# A minibinder for a Sporomusa nucleotidyltransferase domain

Our starting design is a helical minibinder of 82 residues that rests its second and fourth helices against a polymerase beta nucleotidyltransferase domain-containing protein from Sporomusa. Every structure and outcome we discuss is computed, with no experiment to confirm it.

Here is the target: MMDIHPRHEHIVKTILRRHVPDAAVYAFGSRVALTAKPHSDLDLVIVGKEEIPIHCMHLLEEAFADSDLPFRVDVLDWHVIPDDFRKHIIKCREAICTGDGSR

And here is the starting binder: SNRTPREVAEEVIELMKEDDGAASLRFFLYAKRNPDKAEEVYKLMLEIIKYDESFTERDREKATRIREKAFKTWEAFRRRQQ

A model of the two together, with the target as the first chain:
Amino acid sequence: MMDIHPRHEHIVKTILRRHVPDAAVYAFGSRVALTAKPHSDLDLVIVGKEEIPIHCMHLLEEAFADSDLPFRVDVLDWHVIPDDFRKHIIKCREAICTGDGSR
Amino acid sequence: SNRTPREVAEEVIELMKEDDGAASLRFFLYAKRNPDKAEEVYKLMLEIIKYDESFTERDREKATRIREKAFKTWEAFRRRQQ
């Protein structure tokens, strides 16, 4: 279970579907570990079939920065981060998007 | 609202007690968004370790490795943006 208001979750999912519809996306960090404060960052990892083009990642980051969310959203590309980060994320993560273009 | 460098340093130190990987990831995420504050966080981590007798030289070494890993990961990230 992820510590995020449903209204904010809707905004996050809408942005993700627009920018990375074919990628699975997982939350991790404090909002999944249930140690978050109201303004804690939302930490996301994007899992495409391969590395996401850097321009696409920039557009995604801009979309989150321009949104009405009251917290920052950090996005990482699964294929870019070190393996030990991946191993840690797997231990405590929650799926937000499945990557089949679904809602 | 922005986390202060001290708040981040305290969070990373707490994570170091259980999982160096988690500590490294947390430091990296902050440094990625706040590159000009990353050294301040590291210095605060060392300060916390120095003045709390429950920590050892191994904890100082862990803090240093966490910074080094974050720096290497950040350098690789920057090269991709060129």
């Amino acid at each position: 279970m992820m510590d995020i208001h449903p209204r904010h979750e809707h905004i996050v999912k809408t942005i993700l579907r627009r920018h990375v519809p074919d990628a699975a996306v997982y939350a991790f960090g404090s909002r999944v570990a249930l140690t978050a404060k109201p303004h804690s960052d939302l930490d996301l990892v994007i899992v495409g079939k391969e590395e996401i083009p850097i321009h696409c990642m920039h557009l995604l980051e801009e979309a989150f920065a321009d949104s009405d969310l009251p917290f920052r959203v950090d996005v990482l590309d699964w294929h870019v981060i070190p393996d030990d980060f991946r191993k840690h994320i797997i231990k405590c993560r929650e799926a937000i998007c499945t990557g089949d273009g679904s809602r | 609202s922005n986390r202060t460098p001290r708040e981040v340093a305290e969070e990373v130190i707490e994570l170091m007690k259980e999982d160096d990987g988690a500590a490294s990831l947390r430091f990296f995420l902050y440094a990625k968004r706040n590159p000009d504050k990353a050294e301040e966080v590291y210095k605060l981590m060392l300060e916390i370790i120095k003045y709390d007798e429950s920590f050892t030289e191994r904890d100082r070494e862990k803090a240093t490795r966490i910074r080094e890993k974050a720096f290497k990961t950040w350098e690789a990230f920057r090269r991709r943006q060129q």

On helix 2, the binder's Leu25 lies against the target's Phe28, Phe85 and Ile89. Both chains have a Phe28, and the binder's also meets target Phe85. Around this oily patch are salt bridges, from binder Asp19, Arg26, Lys32 and Arg33 to target Lys91, Asp43, Glu61 and Asp74, respectively. On helix 4, binder Thr73 rests on target Pro82, while binder Lys69 and Arg80 pair with target Asp84 and Glu51.

Each mutant is built from the best design so far and compared with it.

## 1. Position 3

The verdict on p.Arg3Thr is essentially unchanged predicted binding. In the binder's opening loop, arginine only grazes target Ser40, and threonine only grazes target His39. Neither seems to contribute much, and we keep the starting design.

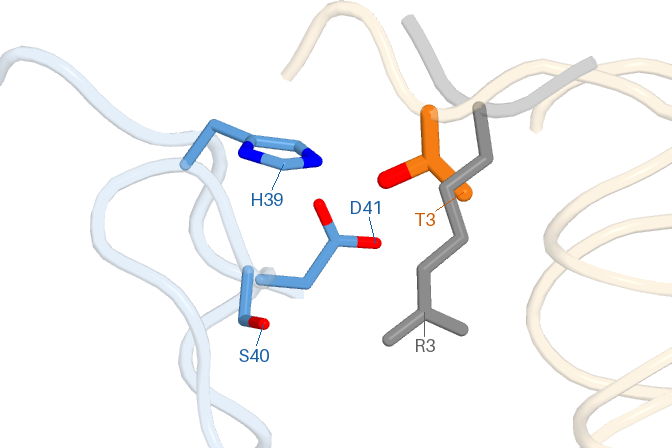
The p.Arg3Thr site near target His39, Ser40 and Asp41, with the old side chain gray, the new one orange and target residues blue. In every panel, a dashed line is a polar contact in that particular model; the discussion ignores those that don't recur across predictions.

## 2. Position 81

Introducing p.Gln81Glu leaves the predicted affinity about where it was. On helix 4, glutamine leans on target Ile54, whereas glutamate makes a hydrogen bond to target His58. This looks like an even trade, so the starting design stays.

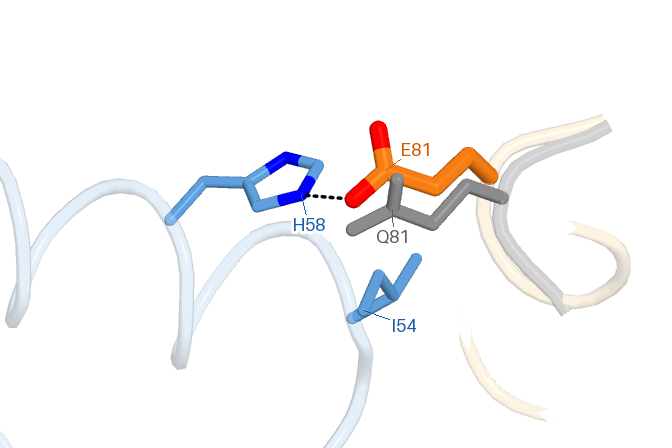
The p.Gln81Glu replacement with target Ile54 and His58.

## 3. Position 24

In helix 2, p.Ser24Asn is predicted to favor binding. Serine simply touches target Phe85. Asparagine keeps that contact and reaches target Asp84, whose carboxylate is a natural partner for an amide hydrogen bond. That bond plausibly outweighs some packing lost by binder Lys69, and this mutant becomes the best design so far.

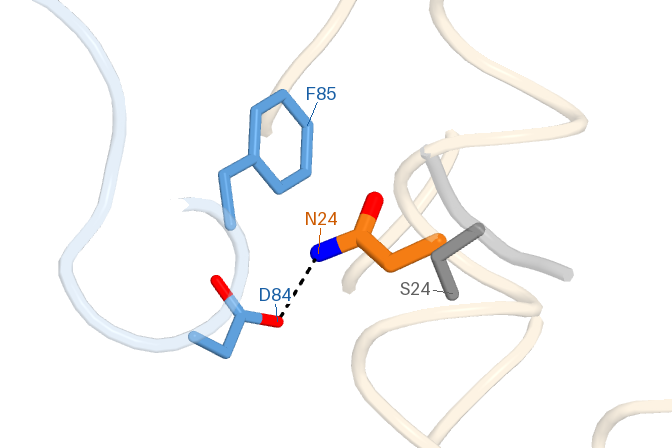
The p.Ser24Asn replacement with target Asp84 and Phe85.

## 4. Positions 22 and 24

Given p.Ala22Ile + p.Asn24Glu, the model expects greatly diminished binding. Before the change, binder Ala22 sits against target His88 and binder Asn24 bonds to target Asp84. Afterward, the binder cannot be placed reliably. Isoleucine may crowd the histidine, or glutamate may repel the aspartate, but we cannot separate the two, and we keep neither.

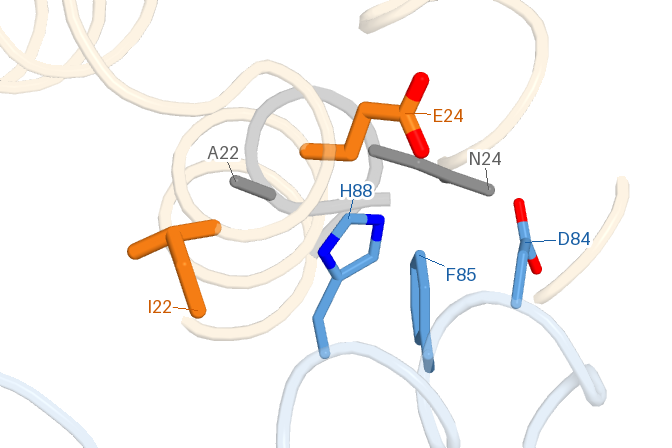
The p.Ala22Ile + p.Asn24Glu sites with target Asp84, Phe85 and His88.

## 5. Position 24

The verdict on p.Asn24Asp is reduced predicted binding. Aspartate has nearly the shape of asparagine, but it trades the hydrogen-bond donor for a negative charge, right beside target Asp84. The bond disappears, as does this residue's contact with target Phe85. Repulsion is the likely cause, and Asn24 stays.

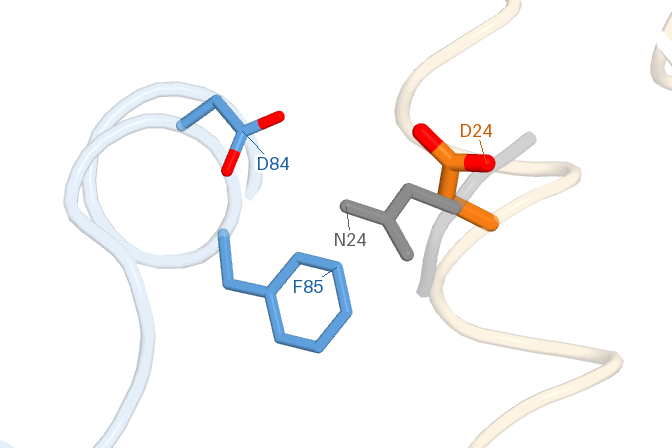
The p.Asn24Asp replacement with target Asp84 and Phe85.

## 6. Position 63

Introducing p.Ala63Phe lowers the predicted affinity. Neither side chain at this helix 4 position makes a lasting contact with the target. Yet binder Asp19 lets go of target His88 and Lys91, and binder Asn24 leaves target Phe85. Perhaps the large ring disturbs the binder's own packing. We keep alanine.

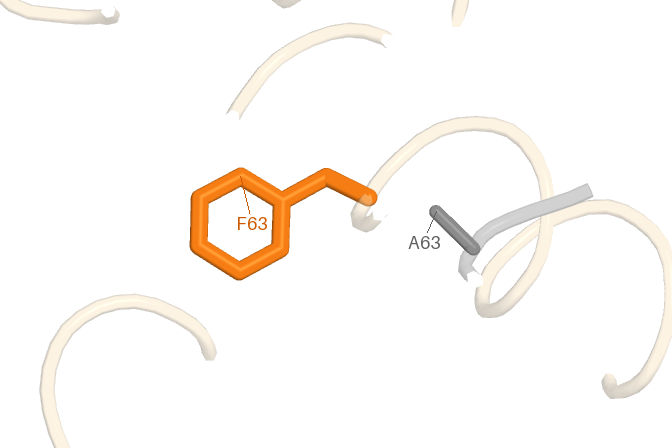
The p.Ala63Phe site, with no target residue near enough to draw.

## 7. Positions 22 and 25

Within helix 2, p.Ala22Phe + p.Leu25Trp is predicted to disfavor binding strongly. The original alanine meets target His88, and the leucine nestles among target Phe28, Phe85 and Ile89. With both enlarged, no dependable binding arrangement emerges. Crowding is a reasonable guess, though either ring could be responsible, and the pair is dropped.

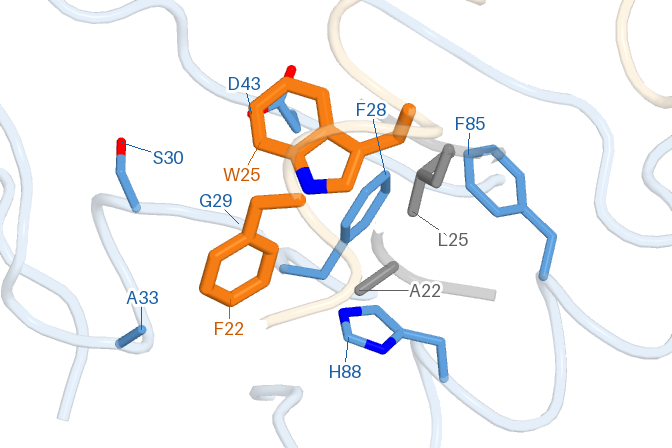
The p.Ala22Phe + p.Leu25Trp sites with target residues including Phe28, Phe85 and His88.

## 8. Positions 19 and 24

Given p.Asp19Trp + p.Asn24Met, we expect much weaker binding. Tryptophan lies against target His88 and Lys91, but without aspartate's hydrogen bond and salt bridge. Methionine still touches target Phe85, but the bond to target Asp84 is gone. Greasy contact seems a poor substitute for polar pairing here, although we cannot divide the cost between the sites. Neither replacement is kept.

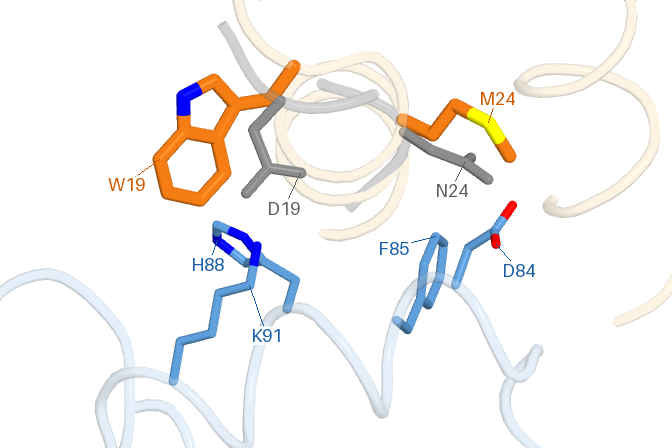
The p.Asp19Trp + p.Asn24Met sites with target Asp84, Phe85, His88 and Lys91.

## 9. Position 25

The verdict on p.Leu25Ala is sharply reduced predicted binding. Alanine touches target Phe85 and His88 but loses leucine's reach to target Phe28 and Ile89. Binder Asp19 also loses its hydrogen bond to target His88. A methyl group probably leaves the hydrophobic patch underfilled, so leucine remains.

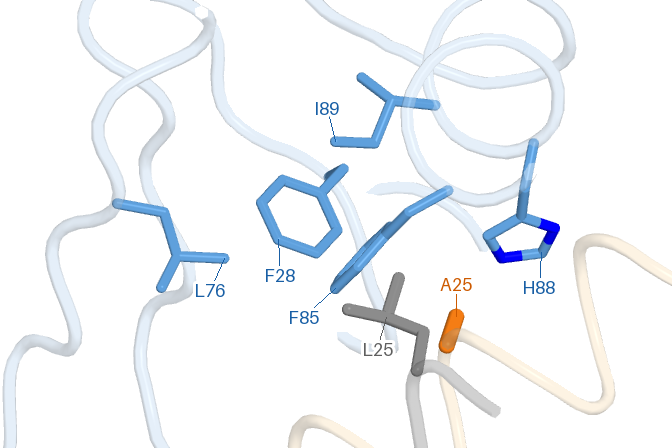
The p.Leu25Ala replacement with target Phe28, Leu76, Phe85, His88 and Ile89.

## 10. Position 19

Introducing p.Asp19Glu raises the predicted affinity. In the loop before helix 2, glutamate preserves aspartate's hydrogen bond to target His88 and salt bridge to target Lys91, and now also rests against the histidine. The extra methylene seems to add packing without sacrificing the charge. The best design so far now carries Glu19 and Asn24.

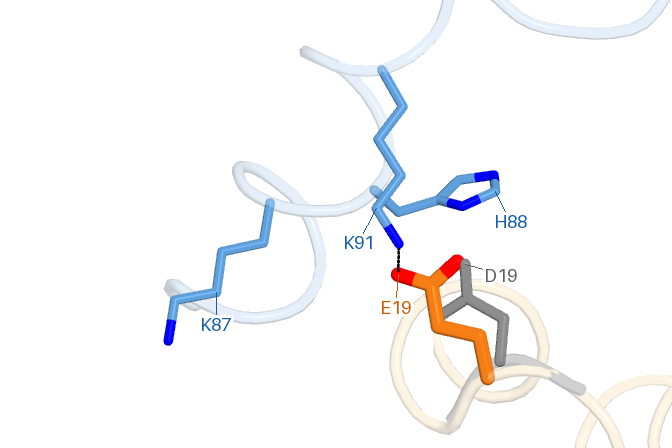
The p.Asp19Glu replacement with target Lys87, His88 and Lys91.

## 11. Position 33

In helix 2, p.Arg33Ala is predicted to work heavily against binding. In the current design, arginine lies against target Asp41 and Asp74 and forms a salt bridge with Asp41. Alanine gives all that up and merely brushes target Arg72. Losing a positive charge beside these acids may contribute, and we do not adopt this mutant.

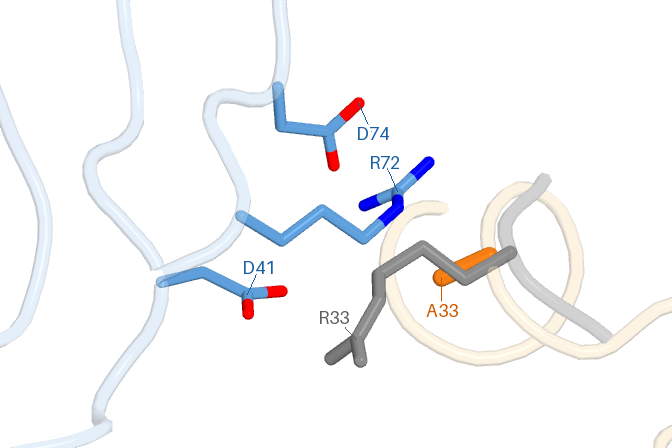
The p.Arg33Ala replacement with target Asp41, Arg72 and Asp74.

## 12. Positions 25 and 29

Given p.Leu25Ile + p.Leu29Ile, the model expects far poorer binding. Binder residue 25 keeps target Phe28 and Phe85 but exchanges Ile89 for His88. Binder residue 29 keeps target Leu76 and adds Asp74. Binder Arg3 and Arg26 gain salt bridges, while binder Asn24 loses its bond to target Asp84. Branching closer to the backbone may shift how the helix sits, at either site or both. The leucines stay.

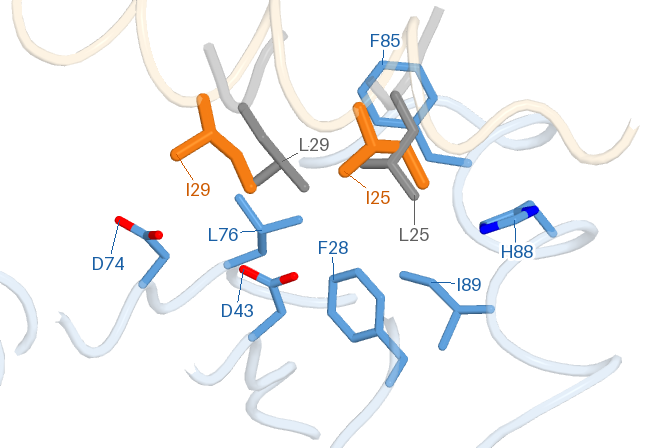
The p.Leu25Ile + p.Leu29Ile sites with target residues including Phe28, Leu76, Phe85 and Ile89.

## 13. Position 25

The verdict on p.Leu25Phe is greatly reduced predicted binding. The ring keeps leucine's partners, target Phe28, Phe85 and Ile89, and adds His88. But look at binder Glu19, which loses its hold on target His88 and Lys91 altogether. The larger side chain may be prying that edge apart. With alanine also costly, this site seems to need a close fit, and we keep leucine.

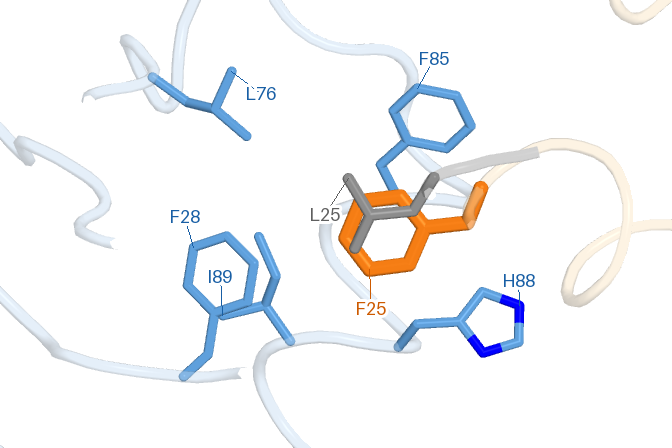
The p.Leu25Phe replacement with target Phe28, Leu76, Phe85, His88 and Ile89.

## 14. Positions 33 and 78

Introducing p.Arg33Ala + p.Arg78Leu increases the predicted affinity. Binder residue 33 again gives up target Asp41 and Asp74, and the alanine now settles against target Arg72. Residue 78, on helix 4, has no stable target contact as either arginine or leucine.

Recall that p.Arg33Ala alone is very costly. The only difference here is Leu78, so that replacement turns the result around when Ala33 is present. The contacts do not explain how, and we have no mutant with Leu78 alone. Both replacements join the best design so far.

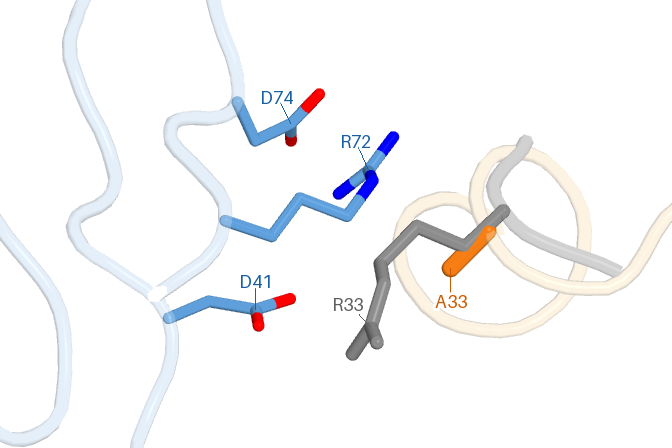
The p.Arg33Ala site of this mutant with target Asp41, Arg72 and Asp74.

## 15. Positions 24 and 28

At the helix 2 interface, p.Asn24Leu + p.Phe28Leu is predicted to disfavor binding severely. This removes both the amide that bonds to target Asp84 and the binder ring that spans target Leu76 and Phe85. The modelled complex becomes too uncertain to read. Either loss could matter, and we keep both existing residues.

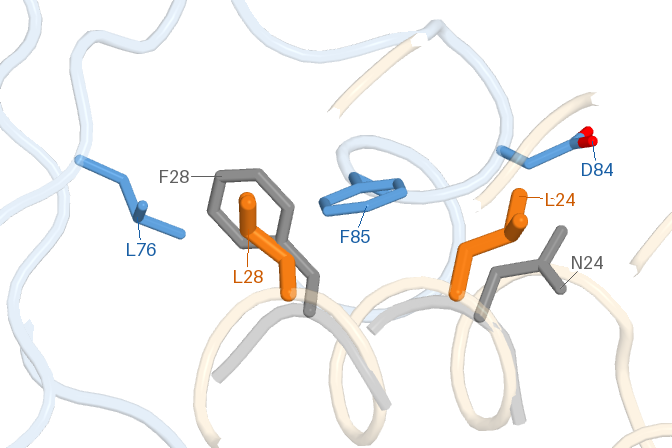
The p.Asn24Leu + p.Phe28Leu sites with target Leu76, Asp84 and Phe85.

## 16. Position 73

Given p.Thr73Val, we expect much diminished binding. Threonine, on helix 4, rests against target Pro82 and Phe85. Valine is about the same size, with a methyl in place of the hydroxyl, yet the binder no longer has a trustworthy placement. The hydroxyl may matter, but the contacts do not show why. Threonine stays.

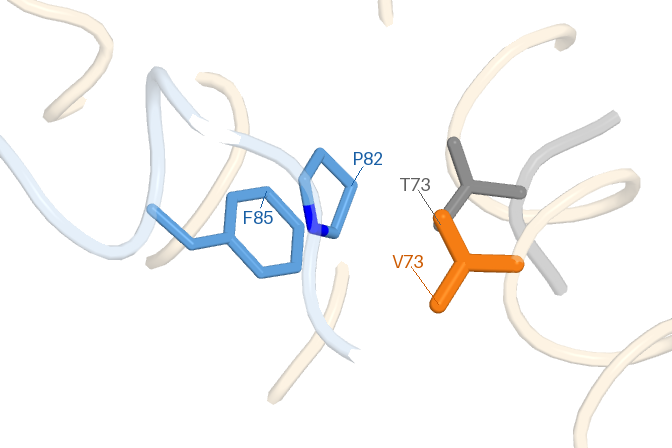
The p.Thr73Val replacement with target Pro82 and Phe85.

## 17. Positions 1 and 29

The verdict on p.Ser1Asp + p.Leu29Arg is reduced predicted binding. At the binder's tip, serine skims target Asp41, while aspartate finds no regular partner. Arginine at 29 forms a salt bridge with target Asp43 but abandons target Leu76, which binder Lys32 also leaves. The new bridge may not repay that lost packing, though Asp1 could share the cost. We keep neither.

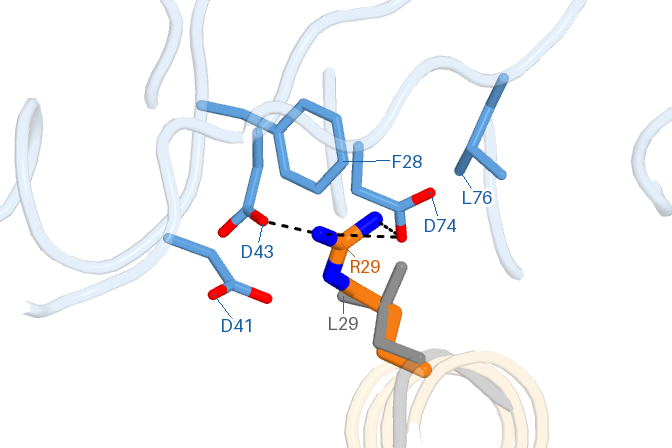
The p.Leu29Arg site with target Phe28, Asp41, Asp43, Asp74 and Leu76.

## 18. Positions 20 and 33

Introducing p.Asp20Leu + p.Ala33Lys greatly lowers the predicted affinity. Binder residue 20 hardly reaches target Asp84 in either form. Lysine at 33 keeps alanine's contact with target Arg72, adds Asp74 and restores a salt bridge to Asp41. Meanwhile, binder Lys32 loses its bridge to target Asp74. The neighboring lysines may compete, or Leu20 may act indirectly. The pair is set aside.

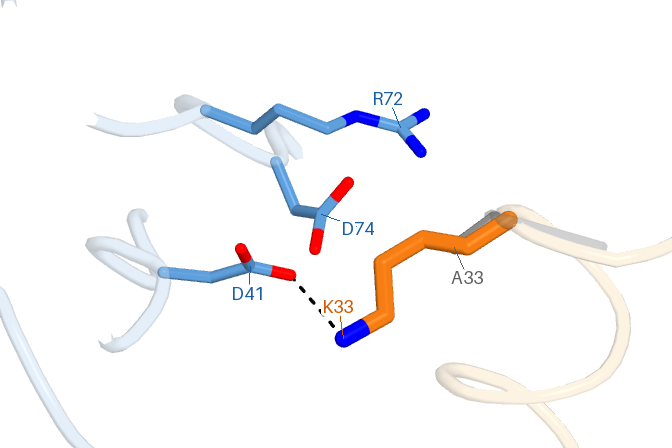
The p.Ala33Lys site with target Asp41, Arg72 and Asp74.

## 19. Position 25

Within the binding region, p.Leu25Arg is predicted to disfavor binding strongly. A long, charged side chain replaces the leucine that sits among target Phe28, Phe85 and Ile89, and no credible complex results. Burying a charge in that oily setting would be expensive, which fits the outcome. Leucine stays.

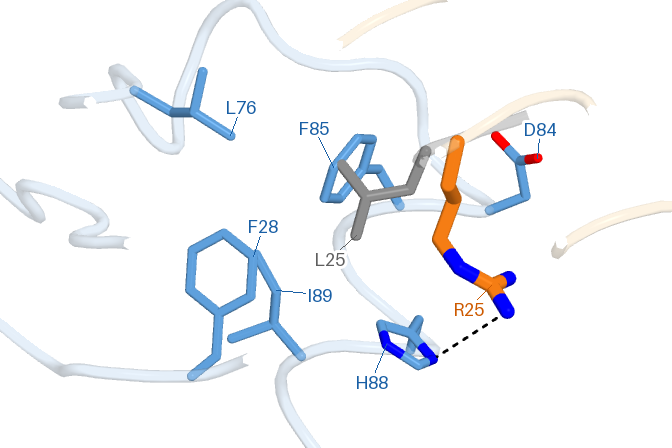
The p.Leu25Arg replacement with target residues including Phe28, Phe85 and Ile89.

## What this target wants

The best design overall is mutant 14, which carries p.Asp19Glu + p.Ser24Asn + p.Arg33Ala + p.Arg78Leu. Its interface is modelled with confidence, and its predicted binding is far better than that of the starting design.

Here is its sequence: SNRTPREVAEEVIELMKEEDGAANLRFFLYAKANPDKAEEVYKLMLEIIKYDESFTERDREKATRIREKAFKTWEAFLRRQQ

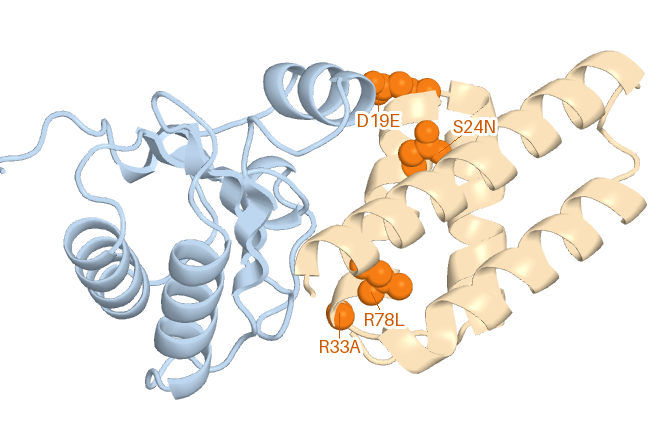
The whole final complex, with the target pale blue, the binder pale orange and side chains that differ from the start as orange spheres.

The predictions favor a closely fitted hydrophobic center. Binder Leu25 fits against target Phe28, Phe85 and Ile89, and smaller, larger and charged substitutes each fare much worse. Beside it, binder Phe28 and Leu29 cover target Leu76, and Ala22 meets target His88, although these three are changed only alongside other residues. On helix 4, threonine at 73 is preferred to valine against target Pro82 and Phe85.

Around that center, the predictions favor matched polar groups: glutamate at binder position 19 for target His88 and Lys91, and a neutral amide at 24 for target Asp84. Binder Lys32 pairs with target Glu61 and Asp74, and binder Lys69 and Arg80 with target Asp84 and Glu51, though none of these is varied. Positions 3 and 81 tolerate the replacements tried, and alanine at 33 is favored only together with Leu78.

Finally, the predictions argue against an acid facing target Asp84, extra bulk at binder positions 25 or 63, and exchanging both polar anchors for greasy side chains. They also caution against trusting a new salt bridge or a larger contact on its own, since several mutants gain one and lose ground elsewhere.